# Side-chain swaps in a minibinder against thioredoxin

The binder covers a patch of thioredoxin made up of the tryptophan beside the active-site cysteines, a short helix, and neighboring loops that expose both nonpolar side chains and backbone groups. It is a helical minibinder of 83 residues and meets this surface mainly through its third helix. All structures and binding effects described here come from computation, and none has been checked by experiment.

Target sequence: MSVINVDDKSFNEKILNSKEPVLCDFWAEWCGPCKQIAPILKELAEEYSEKIKIAKINIDENPEIPSKYGIMSIPTLILFNKGQMVGTQIGLLEKSFLASWIDENI

Starting binder sequence: DEEILEAYAERAERKKKEVLEKAEREGINVPELLDSSEAADAYWLVKRSLYEVKEATMENVEAKMREFERALEEFWETLEELR

Folding the sequences together gives this model.
């Protein structure tokens, strides 16, 4: 399973209305740390393919949702379950930490 | 009121452009500095606050403009520290 691209218009359908938990990555092309976490998220998307969805939203191209959620730092990872924010992680994080955090909140 | 809000948005865009042009004139490699979390966060706050000026109402546009100007000043200071 690959990381799903979402935009301001599809966020509700693909994230909030998802039947599975969704980990959403807020990122931008010019953000070095965002690019460093990307391969980690790709690995997790494969390993968690039947447990969660992993999505990303480019904040440069899609400013509405990031503004609504008050995103102040990138990368920011928000875990959604049944339309509710259940956790947030900020910055570059190790794969093992993210995996444990996901397991604790799904 | 729409004409006034558009003038605020245009002024904010111009201020952002002026900071980026100043960085270029002083030889600051902004794309390279955005590899750091500090610069990336500061730049994102400029972009987010600019968006908020563009979405502002007559009731809050002055406050949103002040927030944008503060974010822009912080971004410049971050570039100065990291250059």
């Amino acid at each position: 399973m690959s990381v799903i691209n979402v935009d301001d218009k599809s966020f509700n359908e693909k994230i909030l209305n998802s039947k599975e938990p969704v980990l959403c990555d807020f990122w931008a092309e010019w953000c070095g740390p965002c690019k460093q976490i990307a391969p980690i998220l790709k690995e997790l998307a494969e390993e968690y393919s039947e447990k969660i969805k992993i999505a990303k939203i480019n904040i440069d191209e899609n400013p509405e949702i990031p503004s609504k959620y008050g995103i102040m730092s990138i990368p920011t990872l928000i875990l959604f379950n049944k339309g509710q924010m259940v956790g947030t992680q900020i910055g570059l994080l190790e794969k093992s930490f993210l995996a444990s955090w996901i397991d604790e909140n799904i | 009121d729409e004409e006034i809000l558009e003038a605020y948005a245009e002024r904010a865009e111009r201020k952002k452009k002026e900071v980026l042009e100043k960085a270029e004139r002083e030889g600051i490699n902004v794309p390279e500095l955005l590899d750091s979390s500090e610069a990336a966060d500061a730049y994102w706050l400029v972009k987010r606050s600019l968006y908020e000026v563009k979405e502002a109402t007559m009731e809050n546009v002055e406050a949103k403009m002040r927030e944008f100007e503060r974010a822009l000043e912080e971004f410049w200071e971050t570039l100065e520290e990291l250059r």

Each design is compared with the parent, the best binder up to that point. Swaps always refer to the binder, and thioredoxin residues are identified as the target's.

## 1. D41Q

D41, in helix 3, rests against target S73 and hydrogen bonds to it and to the backbone of target I74. Swapping it for glutamine is predicted to impair binding. Q41 lies against target W30 instead, and the interface shifts: binder S37 and A40 engage that tryptophan, L34 and Y43 leave it, and L34 loses its backbone hydrogen bond with target G32. The longer amide may fit the aspartate's site poorly.

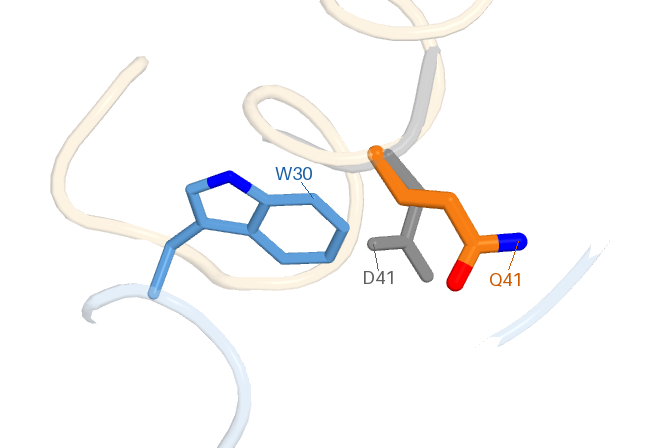
D41Q near target W30, with the old binder laid onto the new pose, the old side chain gray, the new one orange and the target blue. The close-ups each come from a single predicted structure, whose polar contacts are dashed; the discussion ignores those that don't recur across predictions.

## 2. Y43R

Arginine replaces Y43, a helix 3 residue that leans on target W30. The swap is predicted to be severely damaging. Modeling yields no reliable placement of the binder, so new contacts cannot be assigned. A flexible, charged side chain is plausibly a poor substitute for a largely nonpolar surface beside the indole ring.

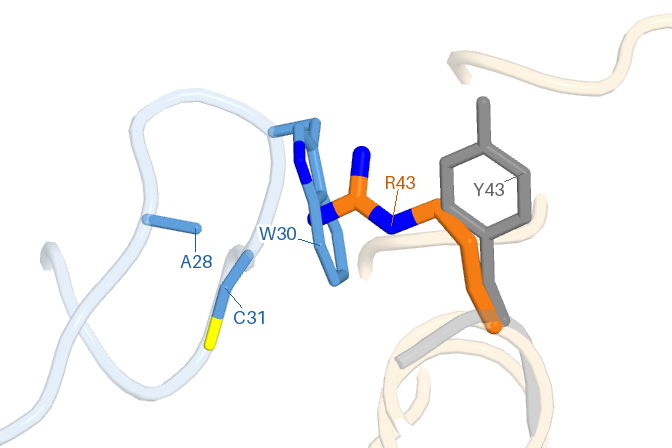
Y43R laid onto the parent's pose, with target A28, W30 and C31.

## 3. D41L

This design puts leucine in place of D41, the polar partner of target S73 and I74. The swap is predicted to be tolerated, with binding about unchanged, and the parent is retained. L41 moves to target W30, and the interface rearranges much as with glutamine, except that binder W44 gains a hydrogen bond to the backbone of target I59. That bond and leucine's nonpolar contact may offset the lost interactions.

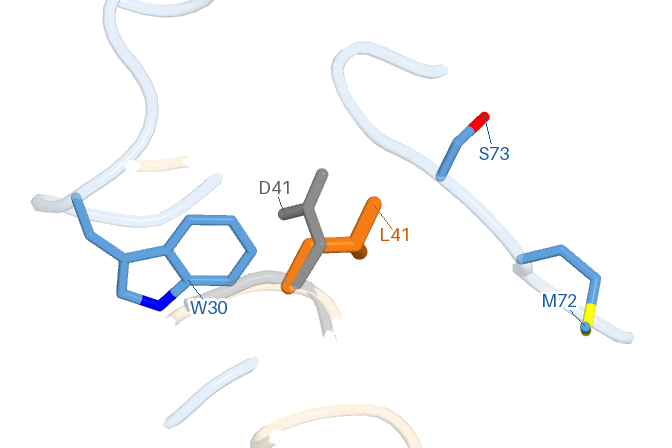
D41L with target W30, M72 and S73, the old binder superimposed on the new pose.

## 4. D35Q

D35, in helix 2, only grazes target G32 and P33. Glutamine here is predicted to boost binding, and this design becomes the parent. Q35 remains a light contact but also reaches target W30 and K35, while binder A40 settles against target C31. A longer, neutral side chain may follow this edge of the active site more closely.

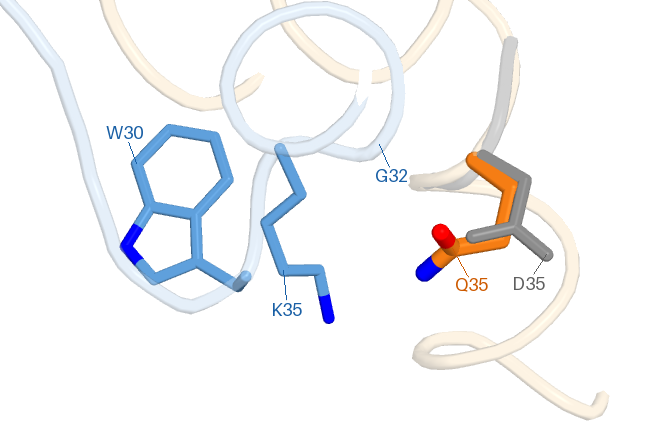
D35Q beside target W30, G32 and K35.

## 5. D41L

Leucine again replaces the aspartate that bonds to target S73 and I74, now with Q35 present. In this setting it is predicted to diminish binding. L41 turns to target W30, as do binder S37, A40 and W44, while L34 loses its hold on target W30 and G32, and A40 leaves target C31. The shift may undo the arrangement that Q35 favors, which would explain a cost absent in design 3.

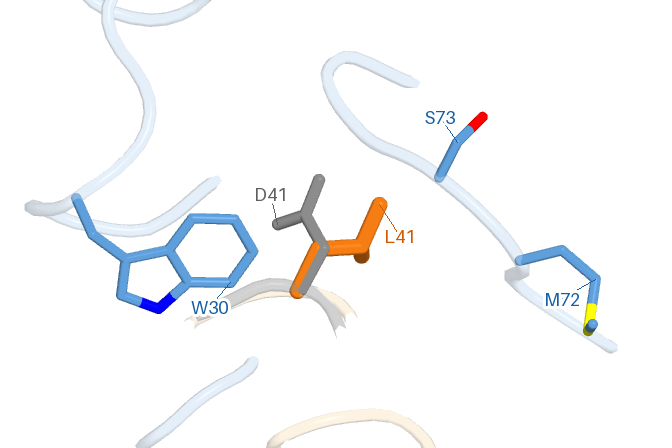
D41L in the Q35 background, with target W30, M72 and S73 and the old binder laid onto the new pose.

## 6. E52Q

E52, in helix 3, hydrogen bonds to target S67 and is exchanged for its amide counterpart. The variant is predicted to bind more weakly. Q52 merely brushes the serine, and binder R48 loses both its contact with target S67 and its bond to the backbone of target G70. The carboxylate is probably the better acceptor and may also help position the arginine one helical turn away.

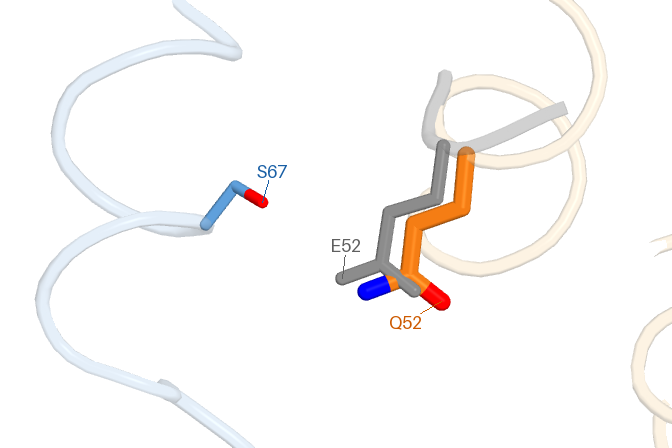
E52Q next to target S67.

## 7. Q35N

Q35, in light contact with target W30, G32, P33 and K35, is shortened by one methylene group. Asparagine is predicted to impair binding. N35 skims only target G32 and P33, as the original aspartate does, and binder R48 disengages from target S67 and G70. Glutamine's advantage therefore seems to depend on reach, since a neutral amide alone does not reproduce it.

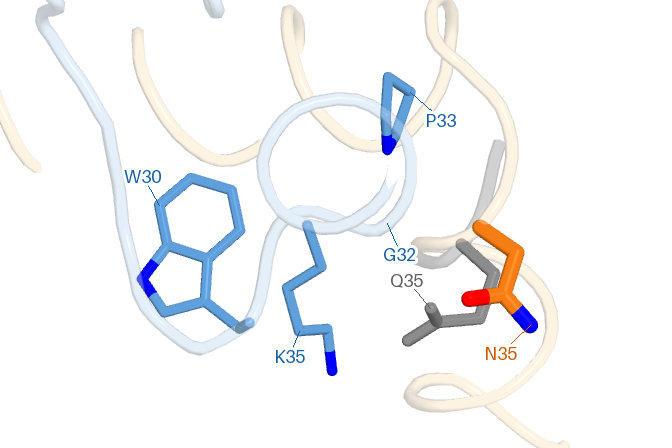
Q35N with target W30, G32, P33 and K35.

## 8. R48E

R48, in helix 3, lies against target S67 and hydrogen bonds to the backbone of target G70 and I71. Reversing its charge with glutamate is predicted to diminish binding sharply. The modeled complex is too uncertain for contacts to be read. Arginine can donate hydrogen bonds to backbone carbonyls, whereas a carboxylate cannot and would probably be repelled by them.

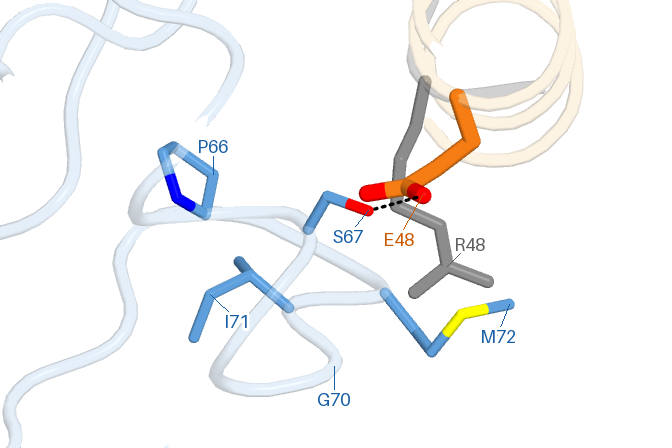
R48E with target P66, S67, G70, I71 and M72.

## 9. D41N

Asparagine keeps the size of D41, the partner of target S73 and I74, while removing its charge. The swap is predicted to be damaging. N41 still touches target S73 and bonds to the backbone of target I74, but the hydrogen bond to the serine disappears. With no contact changes elsewhere, this suggests that the serine pairs better with a carboxylate.

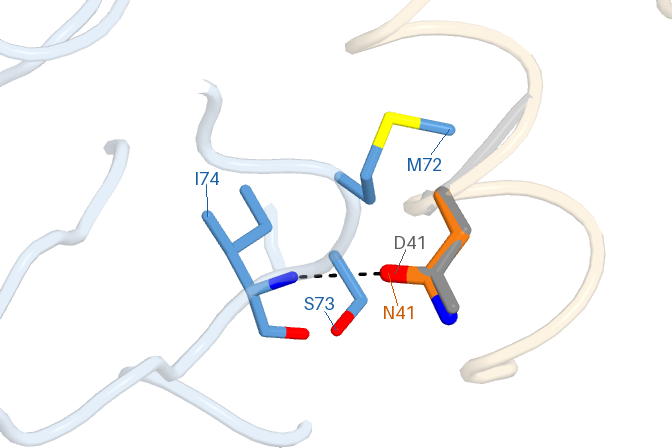
D41N beside target M72, S73 and I74.

## 10. W44Y

In the parent, W44 of helix 3 sits among target I59, P66, I71, M72 and I74 and hydrogen bonds to the backbone of target I71. Tyrosine is predicted to leave binding essentially unchanged and is not carried forward. Y44 preserves the bond and most of the packing, although it loses target P66, and binder A40 and R48 also give up contacts. This nonpolar hollow apparently accepts a smaller aromatic ring.

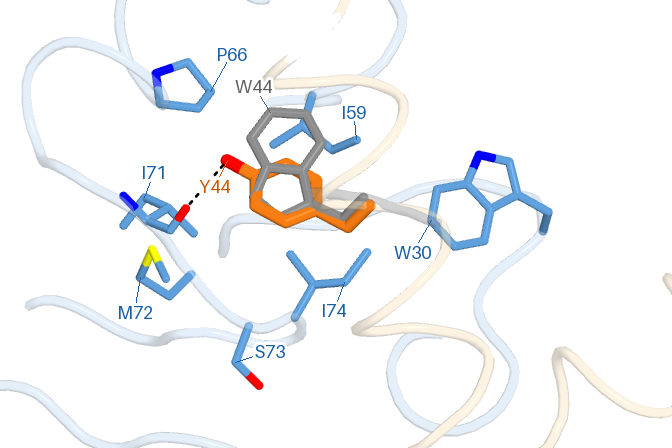
W44Y among target W30, I59, P66, I71, M72, S73 and I74.

## 11. L34I

L34, in helix 2, presses against target W30 and shares a backbone-to-backbone hydrogen bond with target G32. Its isomer isoleucine is predicted to impair binding greatly. I34 still meets the tryptophan, but the backbone bond is gone. Binder K47 also leaves target W30, and A40 moves there from target C31. Branching next to the main chain may prevent the close approach that the backbone bond requires.

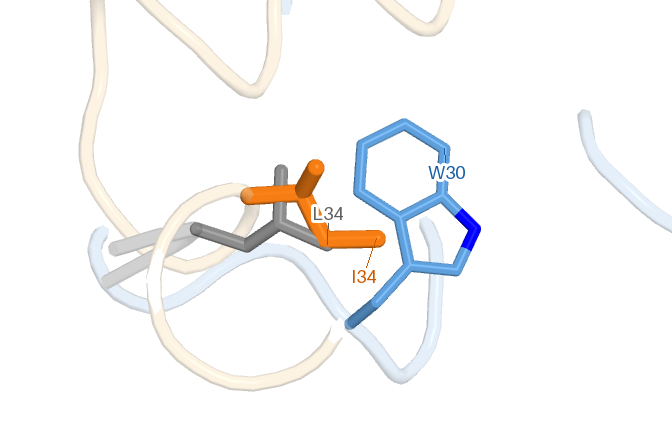
L34I against target W30.

## 12. A71R

Binder A71 lies in helix 4 and has no consistent contact with thioredoxin. Arginine at this position is predicted to boost binding strongly, giving a new parent, D35Q+A71R. R71 makes only glancing contact with target M72, and binder A40 loses its contact with target C31. These changes do not explain so large a gain; an electrostatic effect or support for the binder's own fold is possible.

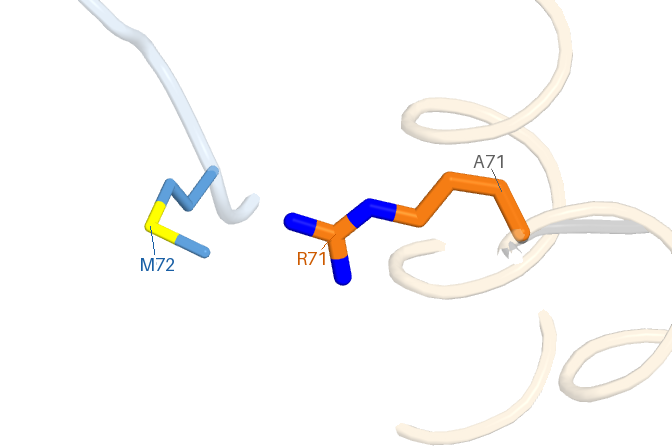
Binder swap A71R near target M72.

## 13. D41V

Valine replaces D41, which in the new parent still bonds to target S73 and I74. This design is predicted to bind far more weakly. No dependable bound arrangement emerges. Valine's side chain cannot form hydrogen bonds, but neither can that of leucine, which fares less badly in earlier parents. Its β-branched shape, often awkward in a helix, may add to the penalty.

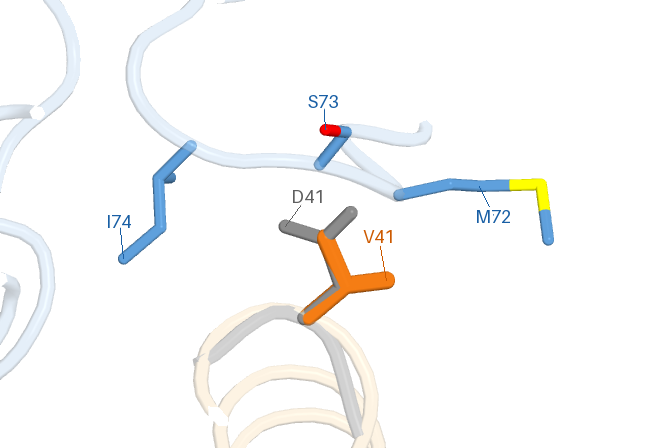
D41V laid onto the parent's pose, with target M72, S73 and I74.

## 14. D41N

With R71 present, asparagine takes the place of the aspartate facing target S73 and I74. The swap is predicted to diminish binding. As in design 9, N41 keeps the backbone bond to target I74 and forfeits the bond to target S73. Binder W44 gains contact with target I74, apparently too little to compensate.

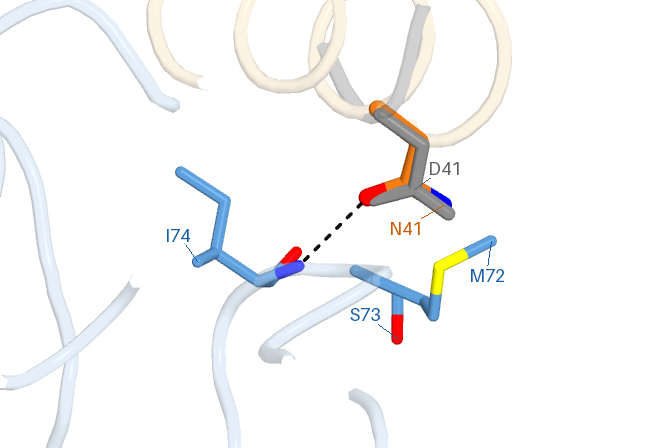
D41N in the D35Q+A71R background, with target M72, S73 and I74.

## 15. W44F

W44 now contacts target I59, P66, I71 and M72 and donates a hydrogen bond to the backbone of target I71. Phenylalanine is predicted to be advantageous, and the parent becomes D35Q+W44F+A71R. F44 gives up the hydrogen bond but keeps those packing partners and adds target S73 and I74. The compact ring probably seats better in the hollow. Tyrosine retains the bond without a predicted gain in design 10, so fit appears to matter more here than hydrogen bonding.

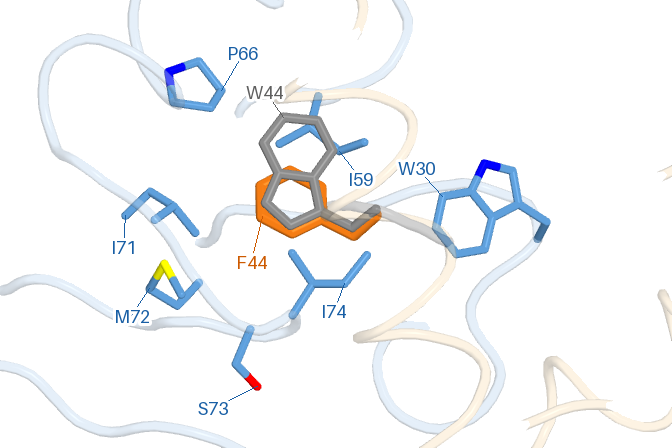
W44F among target W30, I59, P66, I71, M72, S73 and I74.

## 16. D41N

D41, bonded to target S73 and I74, is changed to asparagine alongside the newly adopted F44. The resulting binder is predicted to bind more weakly. N41 once more stays against the loop and loses only the hydrogen bond to target S73. The same result in three different parents supports the inference that the carboxylate itself matters.

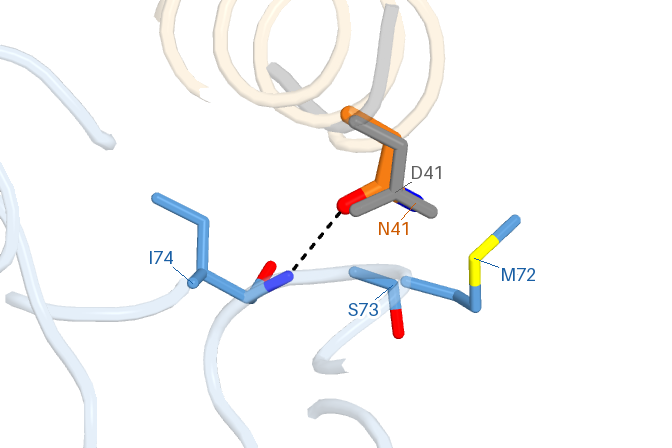
D41N in the F44-containing parent, with target M72, S73 and I74.

## 17. S36W

S36 occupies a binder loop and makes slight contact with target P33. Introducing tryptophan is predicted to impair binding. Despite its bulk, W36 also just grazes the proline, and the contacts offer no explanation for the decline. A large, mostly unpartnered ring may suit the loop less well than serine.

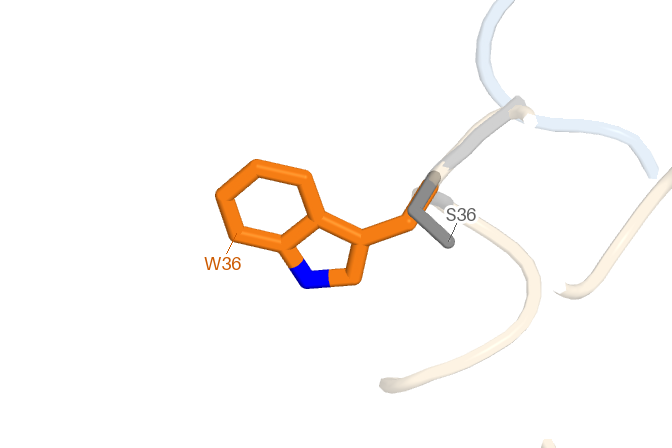
S36W, with no target residue near enough to be drawn.

## 18. Y43V

Y43, which rests on target W30, is swapped for the smaller valine. The change is predicted to be tolerated, with no clear effect on binding, and the parent stays. V43 maintains the contact with the tryptophan. Taken with the arginine result in design 2, this suggests that the position needs nonpolar surface but not necessarily an aromatic ring.

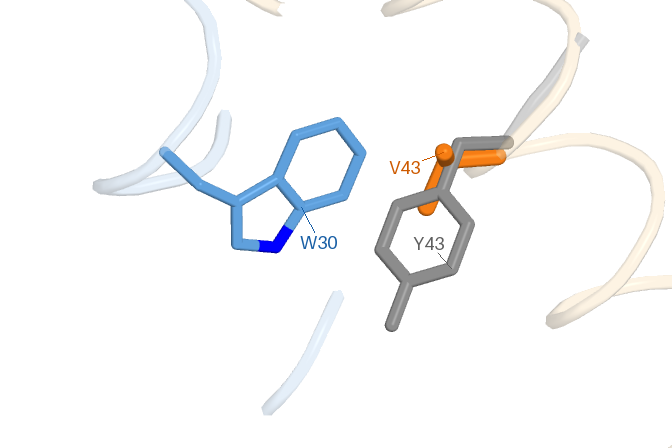
Y43V against target W30.

## The best design and what thioredoxin favors

The best binder overall is design 15, D35Q+W44F+A71R. It is predicted to bind much more tightly than the starting binder, and its interface is modeled with confidence.

Final binder sequence: DEEILEAYAERAERKKKEVLEKAEREGINVPELLQSSEAADAYFLVKRSLYEVKEATMENVEAKMREFERRLEEFWETLEELR

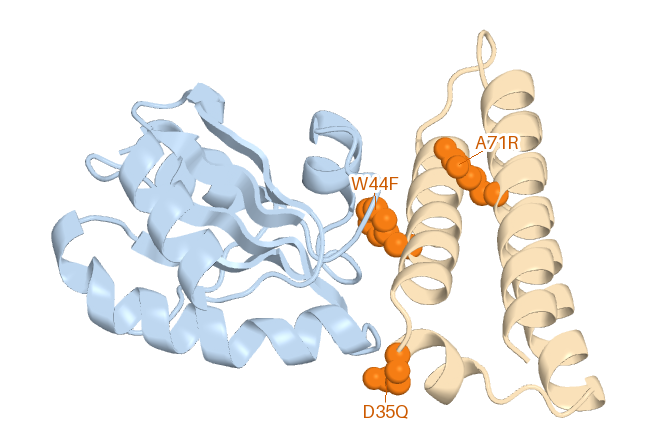
The final complex, with thioredoxin in pale blue, the binder in pale orange and the side chains of D35Q+W44F+A71R as orange spheres.

The predictions favor an interface carried by helix 3, with a compact aromatic ring at binder position 44 filling the hollow lined by target I59, P66, I71, M72 and I74. Phenylalanine does best of the rings tried. Around it, they favor charged side chains with specific hydrogen-bonding roles: D41 for target S73 and the I74 backbone, R48 for the backbone of target G70 and I71, and E52 for target S67. Binder L45 on target M72, K47 in a salt bridge with target D60, and Y51 on target P63, E64 and S67 complete this face, although no swap tests them.

Near target W30, the models prefer leucine at binder position 34, with its backbone bond to target G32, the reach of glutamine at 35, and a largely nonpolar residue such as tyrosine or valine at 43. Arginine at binder position 71 is strongly favored, for reasons that remain unclear.

The predictions argue most strongly against β-branched residues at 34 and 41, arginine at 43 and charge reversal at 48. They also disfavor amides in place of the carboxylates at 41 and 52, a shorter side chain at 35, and tryptophan in the loop at 36.